Target, a bacterial GDP-mannose pyrophosphatase: MLEPWPRLDSKVRASYEVFRVREDRCRSPRTGQVHSFYVIESNPWVNVIPLTPEGRIVCVEQYRHGIEAVTLEIPGGVVDEADETPRQAARREMQEETGYDSAGLVDLGVVAPNPAILNNRCYTFLAPDARPVGGQHLDGTEEIAVTLVDPAEVPALIRSGRISHALVVAAFYLFDLWQRAR

Starting binder, a 124-residue nanobody (VHH): QVQLVESGGGLVQAGGSLRLSCAASGFTSSIVRYAWFRRAPGKEREFVAAIIVIGGATFYTDSVKGRFTISRDHAKNTVSLQMNSLRPEDTAVYYCAARARLGGGGPPGSKTYWGQGTRVTVSA

Predicted starting complex, target first:
């Protein structure tokens, strides 16, 4: 049976704007030997599938520095305001990135983005009846473009790698599960 | 060095008006949202108003709708809160908040920065 490893010691090795790296000294329950493990500490993450009354998904395109490519994604971000819930953060991120709003976000589920090295969770929501808000032209920003996608196209976009962000793929799977259970 | 500096607080009689301003400086990346929060004596910080840079949409907590107006001046990189018909229960320290993109949208792409606060006291 697999047992947890006791954490004997922990110290921050690096601290950056949006995450920290810590080194944990952990004892193997099997051998008694002490090993180092490195953990990235990050706040909770969110993403959200905005679904328009016409049945379109509000997606975003942006350049991702980690893979040096433009990706097709759904809105999302970090839970980092005082007393903010993941639901509130998801609504806020949708507003900020797309200019769309919805009052009735639905919980789709929670995943661990990378449990080997990240200590956080990603909370996924559906935003039904998402509509543009404000009186100005909604072109997106210079850094983020807004694109409407037919849900029927999503499986092909995932298969082809046009949608390649793991958390976006997971969000669409959670959405499919939610739809099947209705 | 990122800074948010609030101004315009003070003492005012009930029914009066104040205009708060927040000057943002030192940001090397795009600001995507400005907001005002407040903390009344003995209470937790609460959301008051926000303005989204994309599209210009504004949002208000129910207790201030119709009385407060958030606006921004893109050229001066400032955000303002016009507070009319003030009530004693609006007495609080008001904080400016800005969310700035750190290399793109989505996780972990944006962070909220806070000002030091400006005190507003509304006397009966």
């Amino acid at each position: 049976m697999l047992e947890p490893w006791p954490r004997l010691d922990s110290k921050v090795r690096a601290s950056y704007e949006v995450f920290r790296v810590r080194e944990d000294r952990c004892r193997s329950p099997r051998t008694g030997q002490v090993h180092s493990f490195y953990v990235i500490e990050s706040n909770p993450w969110v993403n959200v599938i905005p679904l328009t009354p016409e049945g379109r998904i509000v997606c975003v395109e942006q350049y991702r520095h980690g893979i040096e490519a433009v990706t097709l994604e759904i809105p999302g971000g970090v839970v980092d305001e005082a007393d903010e819930t993941p639901r509130q953060a998801a609504r806020r991120e949708m507003q900020e990135e797309t200019g769309y709003d919805s009052a009735g976000l639905v919980d789709l589920g929670v995943v661990a983005p990378n449990p080997a090295i990240l200590n956080n969770r990603c909370y996924t929501f559906l935003a039904p009846d998402a509509r543009p808000v404000g009186g100005q032209h909604l072109d997106g920003t210079e850094e983020i473009a807004v694109t409407l996608v037919d849900p029927a196209e999503v499986p092909a976009l995932i298969r082809s790698g046009r949608i390649s962000h793991a958390l976006v793929v997971a969000a669409f799977y959670l959405f499919d599960l939610w739809q099947r259970a209705r | 060095q990122v800074q948010l500096v609030e101004s315009g607080g003070g003492l005012v009689q009930a029914g009066g008006s104040l205009r708060l301003s927040c000057a943002a400086s030192g940001f090397t990346s795009s600001i995507v949202r400005y907001a005002w929060f407040r903390r009344a004596p003995g209470k937790e910080r609460e959301f008051v108003a926000a303005i989204i840079v994309i599209g210009g949409a504004t949002f208000y907590t129910d207790s201030v709708k119709g009385r407060f107006t958030i606006s921004r001046d893109h050229a001066k990189n400032t955000v303002s809160l016009q507070m009319n018909s003030l009530r004693p229960e609006d007495t609080a320290v008001y904080y400016c908040a800005a969310r700035a993109r750190l290399g793109g949208g989505g996780p972990p792409g944006s962070k909220t920065y806070w000002g030091q606060g400006t005190r507003v006291t509304v006397s009966a």

The site was largely acidic. It centred on a target helix carrying R92, E93, Q95, E96 and E97, with more carboxylates on the loops around E17, D80 and E143. The nanobody's CDR1 and CDR2 lay against the helix and neighbouring loops, while CDR3 reached toward the target's strand residues W45, R64, G76 and G77. Numbering is sequential along each chain and follows no antibody scheme. All structures and outcomes here were computed, and none was measured in a lab.

## Variant 1: I52L

The CDR2 swap I52L was predicted to be harmless, with no real gain over the starting design. Leucine rested against the target's Q95 and E96 just as isoleucine had, suggesting that either branching pattern suited this stretch of helix. A salt bridge from binder R33 to target E81 dropped out at no apparent cost. The starting design remained the running best.

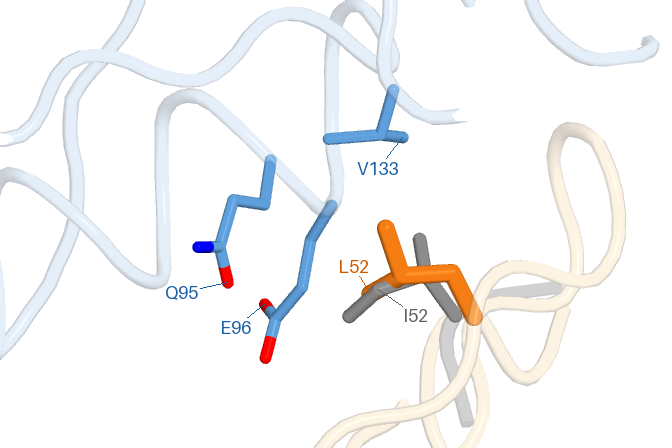
I52L beside target Q95, E96 and V133, with the old side chain in gray, the new one in orange and target residues in blue. Dashes in these pictures mark polar contacts in a single prediction; the text follows the consensus of the predictions, so the two can differ.

## Variant 2: R33K

In CDR1, R33K was expected to leave affinity about the same. Arginine had formed salt bridges with the target's E81 and E96, but also sat close to the positive R92. Lysine kept only the E96 contact, so losing an attraction may have been offset by losing a repulsion. The swap was not kept.

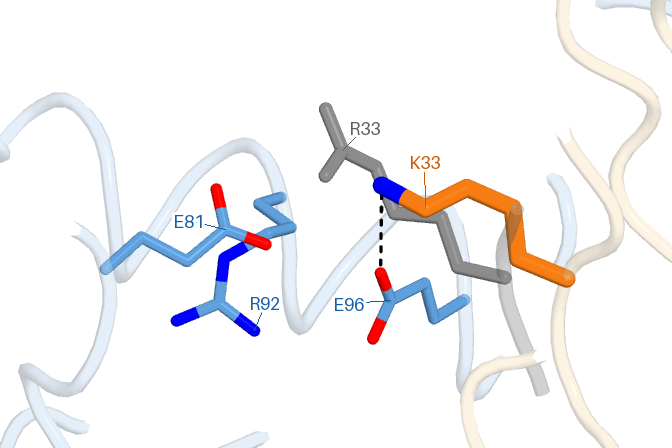
R33K with target E81, R92 and E96.

## Variant 3: I54R, R101S and P107G

Together, I54R in CDR2 and R101S and P107G in CDR3 were predicted to be very harmful. In the running best, I54 touched the target's T98, G140 and T141, R101 paired with its E143, and P107 lay against its W45 and G77. The variant could not be placed reliably on the target, so there were no new contacts to read, and no single swap could be blamed. None was adopted from this variant.

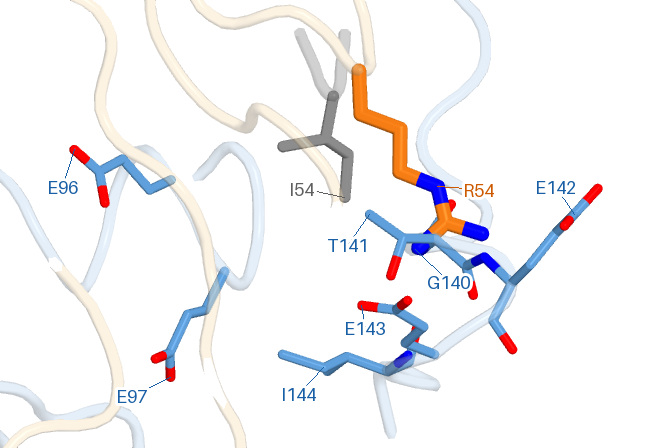
I54R, laid onto the earlier design's pose, near target E96, E97 and G140 to I144.

## Variant 4: R101I

R101I alone was expected to reduce affinity sharply. The arginine had made a salt bridge with target E143 and leaned against E143 and I144, whereas the isoleucine variant had no dependable binding geometry. A short, nonpolar side chain was plausibly a poor replacement for a long cation beside an acidic loop. R101 stayed.

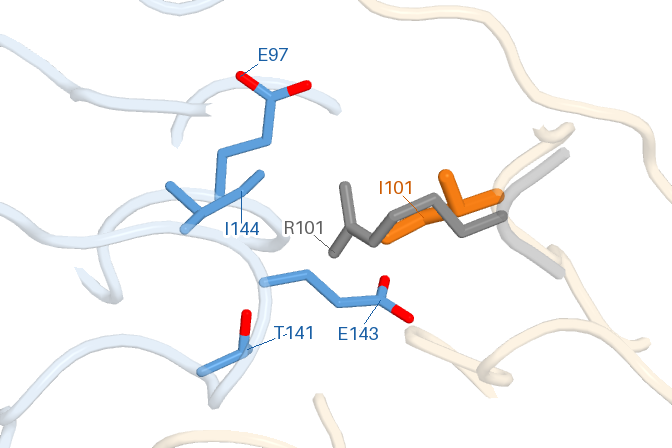
R101I, overlaid on the earlier design's pose, with target E97, T141, E143 and I144.

## Variant 5: R99K, G105N and G106I

The CDR3 combination of R99K, G105N and G106I was predicted to be severely harmful and was discarded. R99 had bridged to the target's D80, E93 and E96. The backbone of G105 had hydrogen-bonded to target Q62 and R64, and that of G106 to G76 and E97. No trustworthy complex emerged for the variant. Lysine may have spanned the carboxylates less well, or larger side chains may have distorted the glycine stretch, but these effects could not be separated.

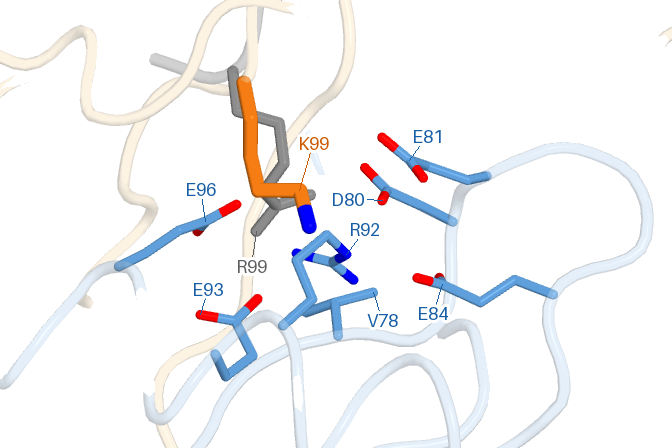
R99K, laid onto the earlier design's pose, among target residues including D80, R92, E93 and E96.

## Variant 6: P107Y

P107Y, in CDR3, was predicted to be helpful. Proline had contacted the target's W45 and G77, with a backbone hydrogen bond to R64. Tyrosine gave up that bond, kept W45 and G77, and extended to G76, H165 and L167. The ring covered more of this partly nonpolar surface, but the swap also removed proline's constraint on the backbone, and either could have mattered. This variant became the running best.

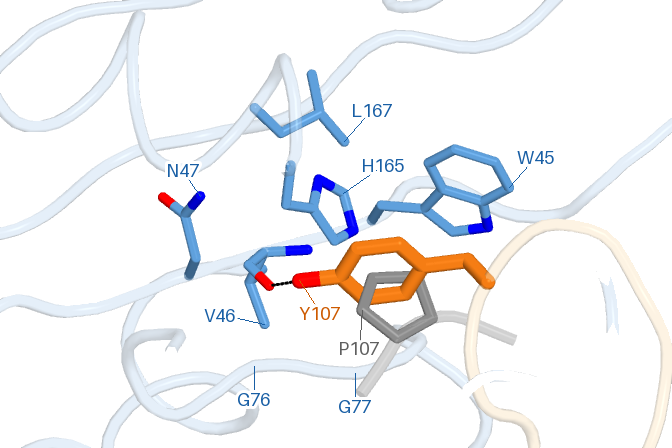
P107Y with target W45, N47, G76, G77, H165 and L167.

## Variant 7: I54R

Added to the running best, I54R was expected to enhance affinity. Isoleucine had only nestled among the target's E97, T98, L138, G140 and T141. Arginine still lay along T98 and L138, while adding hydrogen bonds to the backbones of E97 and I144 and a salt bridge to E142. This spot seemed to suit a long side chain ending in charged hydrogen-bond donors. The swap was carried forward with P107Y, even though it had been part of a harmful combination in variant 3.

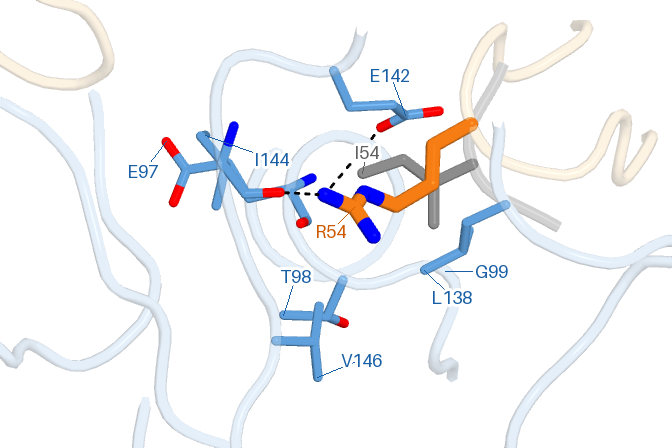
I54R with target E97, T98, L138, E142 and I144.

## Variant 8: R33K

On the background of Y107 and R54, R33K was predicted to be very harmful. Lysine retained the salt bridges to target E81 and E96 but no longer packed against R92 and E96. Elsewhere, binder F37 lost touch with target E81, and binder F59 with target D101. These modest changes did not explain so large a drop, particularly as the same swap had been harmless in variant 2. The running best was unchanged.

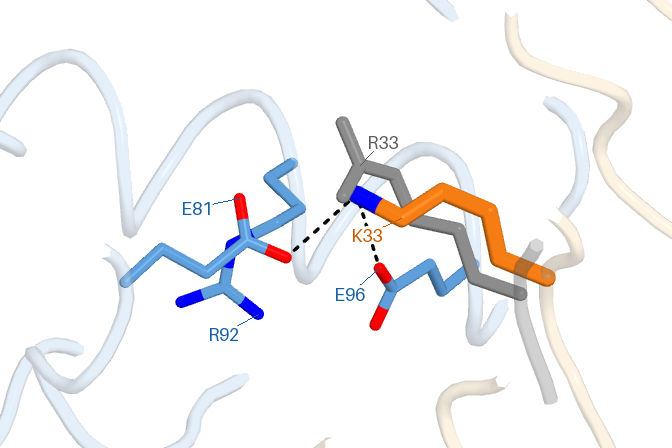
R33K beside target E81, R92 and E96.

## Variant 9: A57V

The CDR2 swap A57V was expected to reduce affinity. Alanine had sat against target V133, and valine touched both V133 and G134, while binder R99 lost its packing against target E96. More local contact was therefore no advantage, perhaps because a branched side chain so close to the loop nudged the binder out of position. A57 was retained.

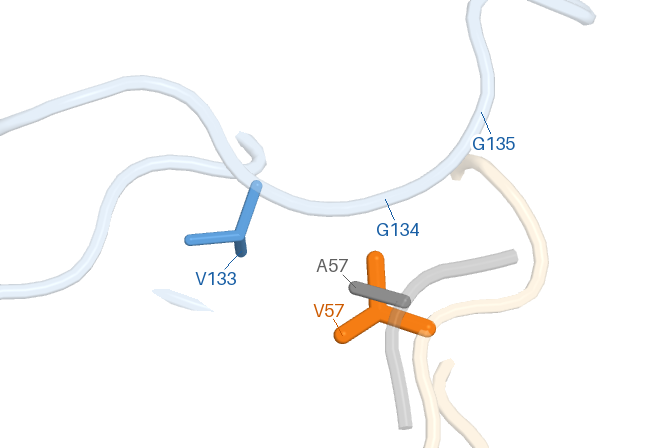
A57V next to target V133, G134 and G135.

## Variant 10: R33S, G55S and F59Y

Combining R33S in CDR1 with G55S and F59Y in CDR2 was predicted to be helpful. S33 replaced arginine's salt bridges with a hydrogen bond to target E96 and removed a positive charge from beside target R92. Where G55 had merely brushed the target's loop around G135, S55 made backbone hydrogen bonds to G135 and H137. The neighbouring R54 also gained hydrogen bonds to target Q136 and H137. Y59 kept phenylalanine's contacts with target Q95 and D101 but lost V133.

This comparison could not divide the credit among the swaps. All three passed into the new running best.

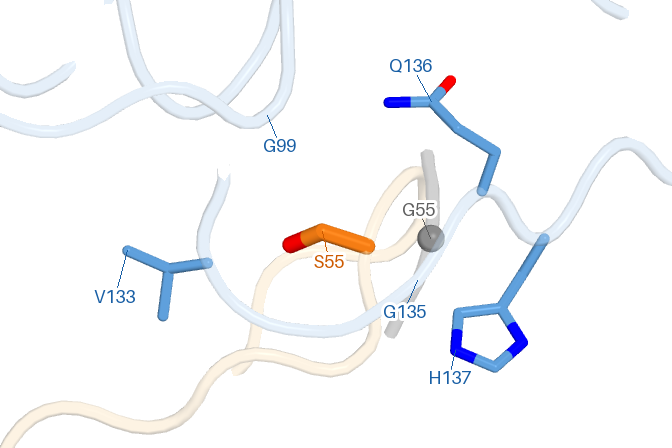
G55S with target G99, V133, G135, Q136 and H137.

## Variant 11: Y59H

A reduction in affinity was expected from Y59H. Tyrosine had covered the target's Q95 and D101. Histidine gained a hydrogen bond to Q95 but no longer reached D101, and binder R54 stopped packing against target Q136. Since phenylalanine had also spanned Q95 and D101, the larger ring was probably worth more than the new bond. Y59 stayed.

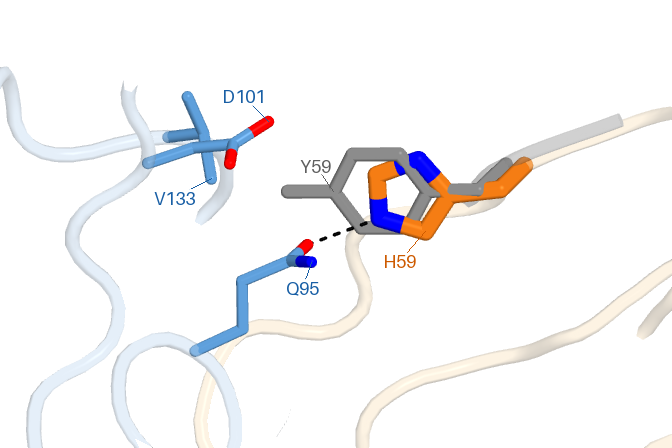
Y59H with target Q95, D101 and V133.

## Variant 12: G56E, R99Y and L102D

G56E in CDR2, with R99Y and L102D in CDR3, was predicted to be highly harmful. Beforehand, G56 had grazed target H137, R99 had held the D80, E93 and E96 cluster, and L102 had rested on target E17. The variant gave no reliable docked arrangement. Removing a cation and adding two carboxylates plausibly worked against this acidic surface, though each swap's share was unknown. All three were dropped.

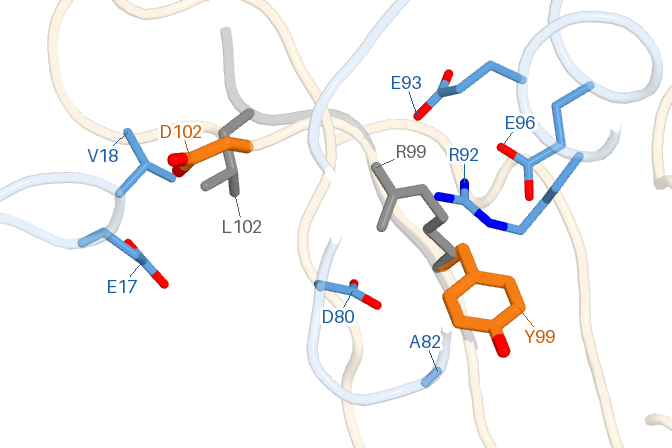
R99Y and L102D, laid onto the earlier design's pose, with target E17, V18, D80, R92, E93 and E96.

## Variant 13: T112S

T112S, late in CDR3, was predicted to be harmless but no improvement. Serine preserved threonine's hydrogen bond to target D80 and added a backbone bond to the same residue. Binder L102 also picked up target V18, and binder S110 bonded to target E93. The shared hydroxyl seemed sufficient here, with threonine's methyl group contributing little. The running best kept T112.

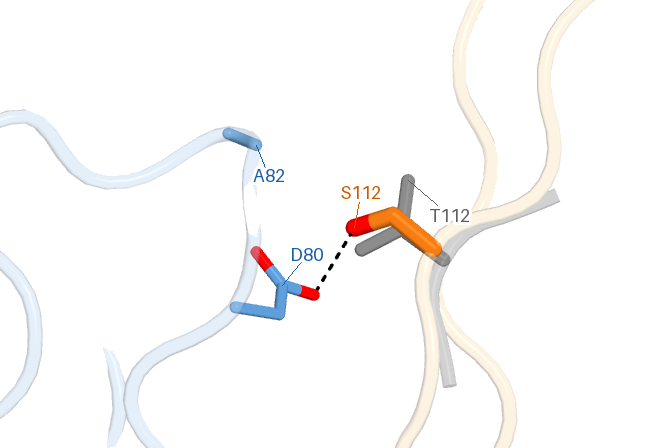
T112S beside target D80 and A82.

## Variant 14: Y107G

Expected affinity was essentially unchanged by Y107G. Tyrosine had lain against the target's W45, G76, G77 and L167 and hydrogen-bonded to N47, whereas glycine only skimmed R64 and V78. New contacts appeared elsewhere, from binder G56 to target H137 and from binder R72 and H74 to target D139.

Those gains may have compensated for the ring. Alternatively, the benefit in variant 6 may have come largely from removing proline. Y107 remained in the running best, but its packing did not appear essential.

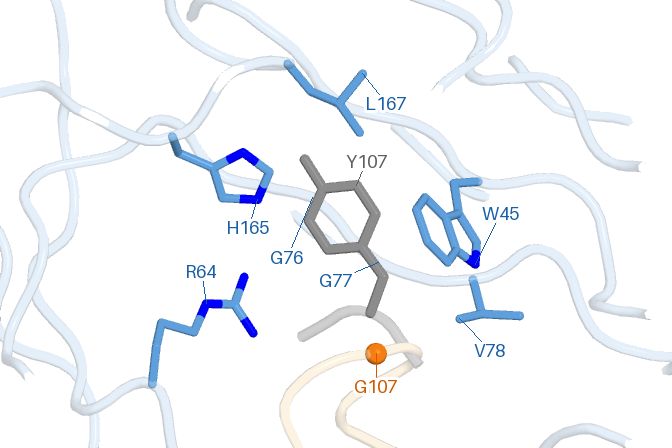
Y107G with target W45, R64, G76, G77, V78 and L167.

## Variant 15: S55G

The reversion S55G was predicted to be harmful. Glycine kept the backbone hydrogen bond with target G135 but lost the one to H137, and binder R54 lost its bonds to target Q136 and H137. This isolated one swap from variant 10 and supported a contribution from S55 itself. Because its bonds ran through the backbone, serine may have worked by steadying CDR2 in a shape that matched the target loop. S55 was kept.

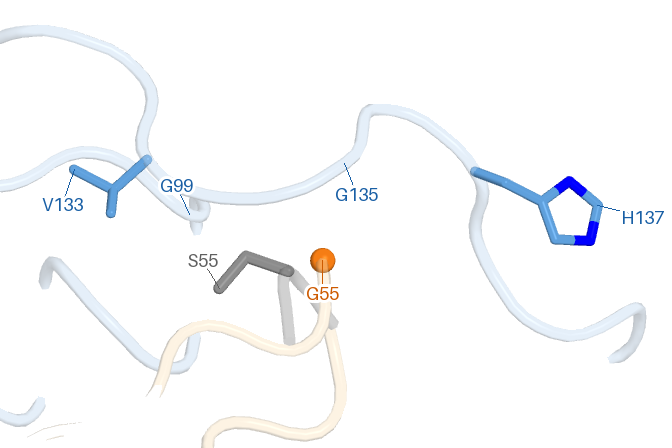
S55G with target G99, V133, G135 and H137.

## Variant 16: G106W

G106W, in CDR3, was expected to reduce affinity. In the running best, glycine made only glancing contact with the target's Q62, R64, G76, G77, V78 and E97. Tryptophan found no consistent partner, and the adjacent Y107 lost its hydrogen bond to target N47 and its contact with G77. The bulky ring probably did not fit the space that glycine passed through, and the swap was rejected.

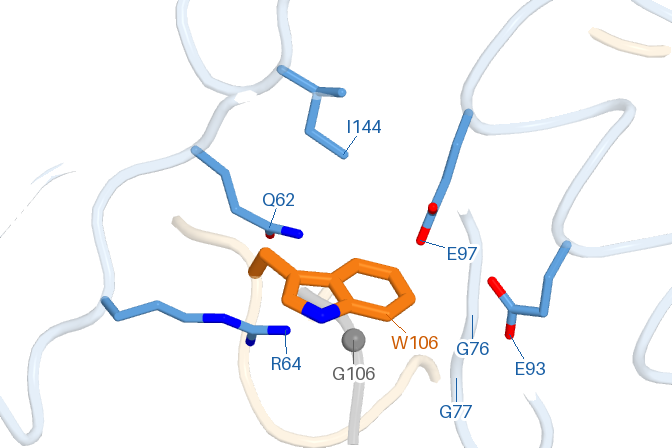
G106W, with the old binder laid onto the new pose, near target Q62, R64, G76, G77 and E97.

## Variant 17: L102P

L102P came out as harmless in the prediction, about level with the running best. Proline rested on target E17 as leucine had. Binder R101 gained a salt bridge to target E93 and lost contact with I144, while binder K111 lost its salt bridge to target E17. CDR3 apparently tolerated a smaller, more rigid residue here, but with no gain, L102 stayed.

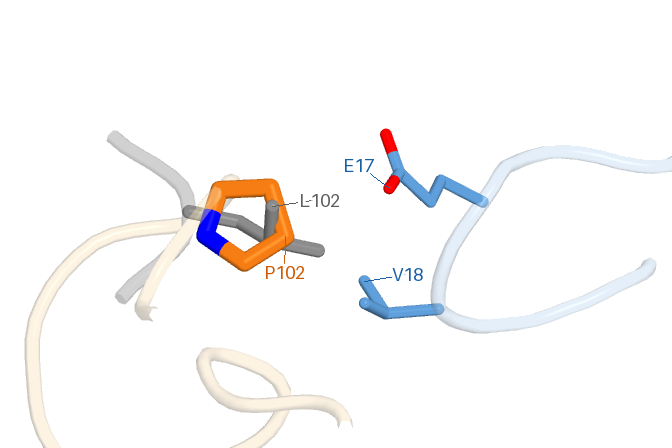
L102P beside target E17 and V18.

## Variant 18: R54Y

In CDR2, R54Y was predicted to be harmful and was not adopted. Arginine had hydrogen-bonded to the target's Q136 and to the backbones of E97, I144 and H137. Tyrosine lay against T98, G99, H137 and T141 without any of those bonds, and binder K111 also let go of target E17. As with isoleucine, packing alone seemed a poor substitute for arginine's polar network.

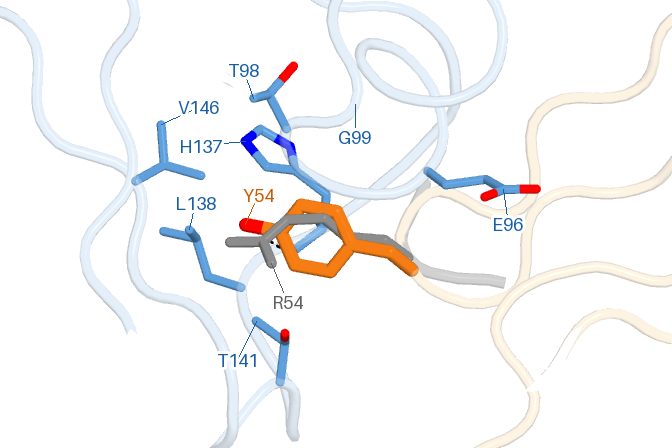
R54Y with target T98, G99, H137, L138 and T141.

## The final design and what the target favored

The overall best was variant 10, carrying R33S, I54R, G55S, F59Y and P107Y. Its interface was modelled with confidence, and its swaps together were expected to enhance affinity greatly over the start.

Final sequence: QVQLVESGGGLVQAGGSLRLSCAASGFTSSIVSYAWFRRAPGKEREFVAAIIVRSGATYYTDSVKGRFTISRDHAKNTVSLQMNSLRPEDTAVYYCAARARLGGGGYPGSKTYWGQGTRVTVSA

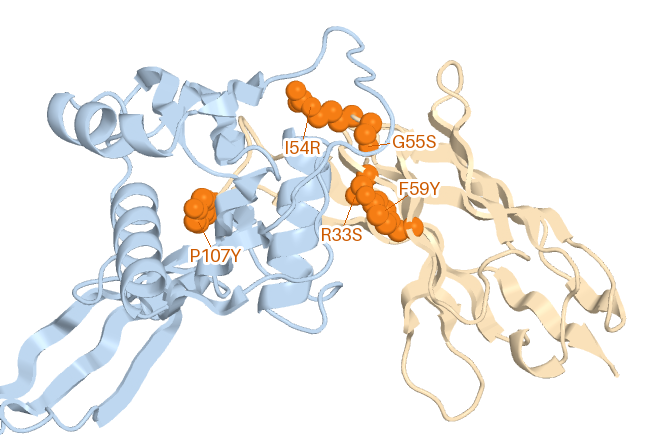
The whole final complex, with the target in pale blue, the binder in pale orange and side chains that differ from the start as orange spheres.

The predictions favored arginine at three binder positions. R99 engaged the target's D80, E93 and E96, although it was only ever swapped in combinations. R101 paired with target E97 in the final model, and R54 reached the target backbone at E97 and I144. Positive charge was not needed everywhere: position 33, near target R92, accommodated serine in the best design, while lysine there was harmless or very harmful depending on the background.

In the rest of CDR2, the predictions favored serine over glycine at 55 along the target's G135 to H137 loop, a small residue at 57, and tyrosine over histidine at 59. In CDR3 they favored glycine over tryptophan at 106 and tyrosine over proline at 107, though glycine later served equally well there. Positions 52, 102 and 112 accepted swaps that preserved their local contacts.

The changes to avoid, by these predictions, were replacing R54 or R101 with side chains that mainly pack, adding bulk at 57 or 106, and, less certainly, losing R99 or presenting new carboxylates to this already acidic site.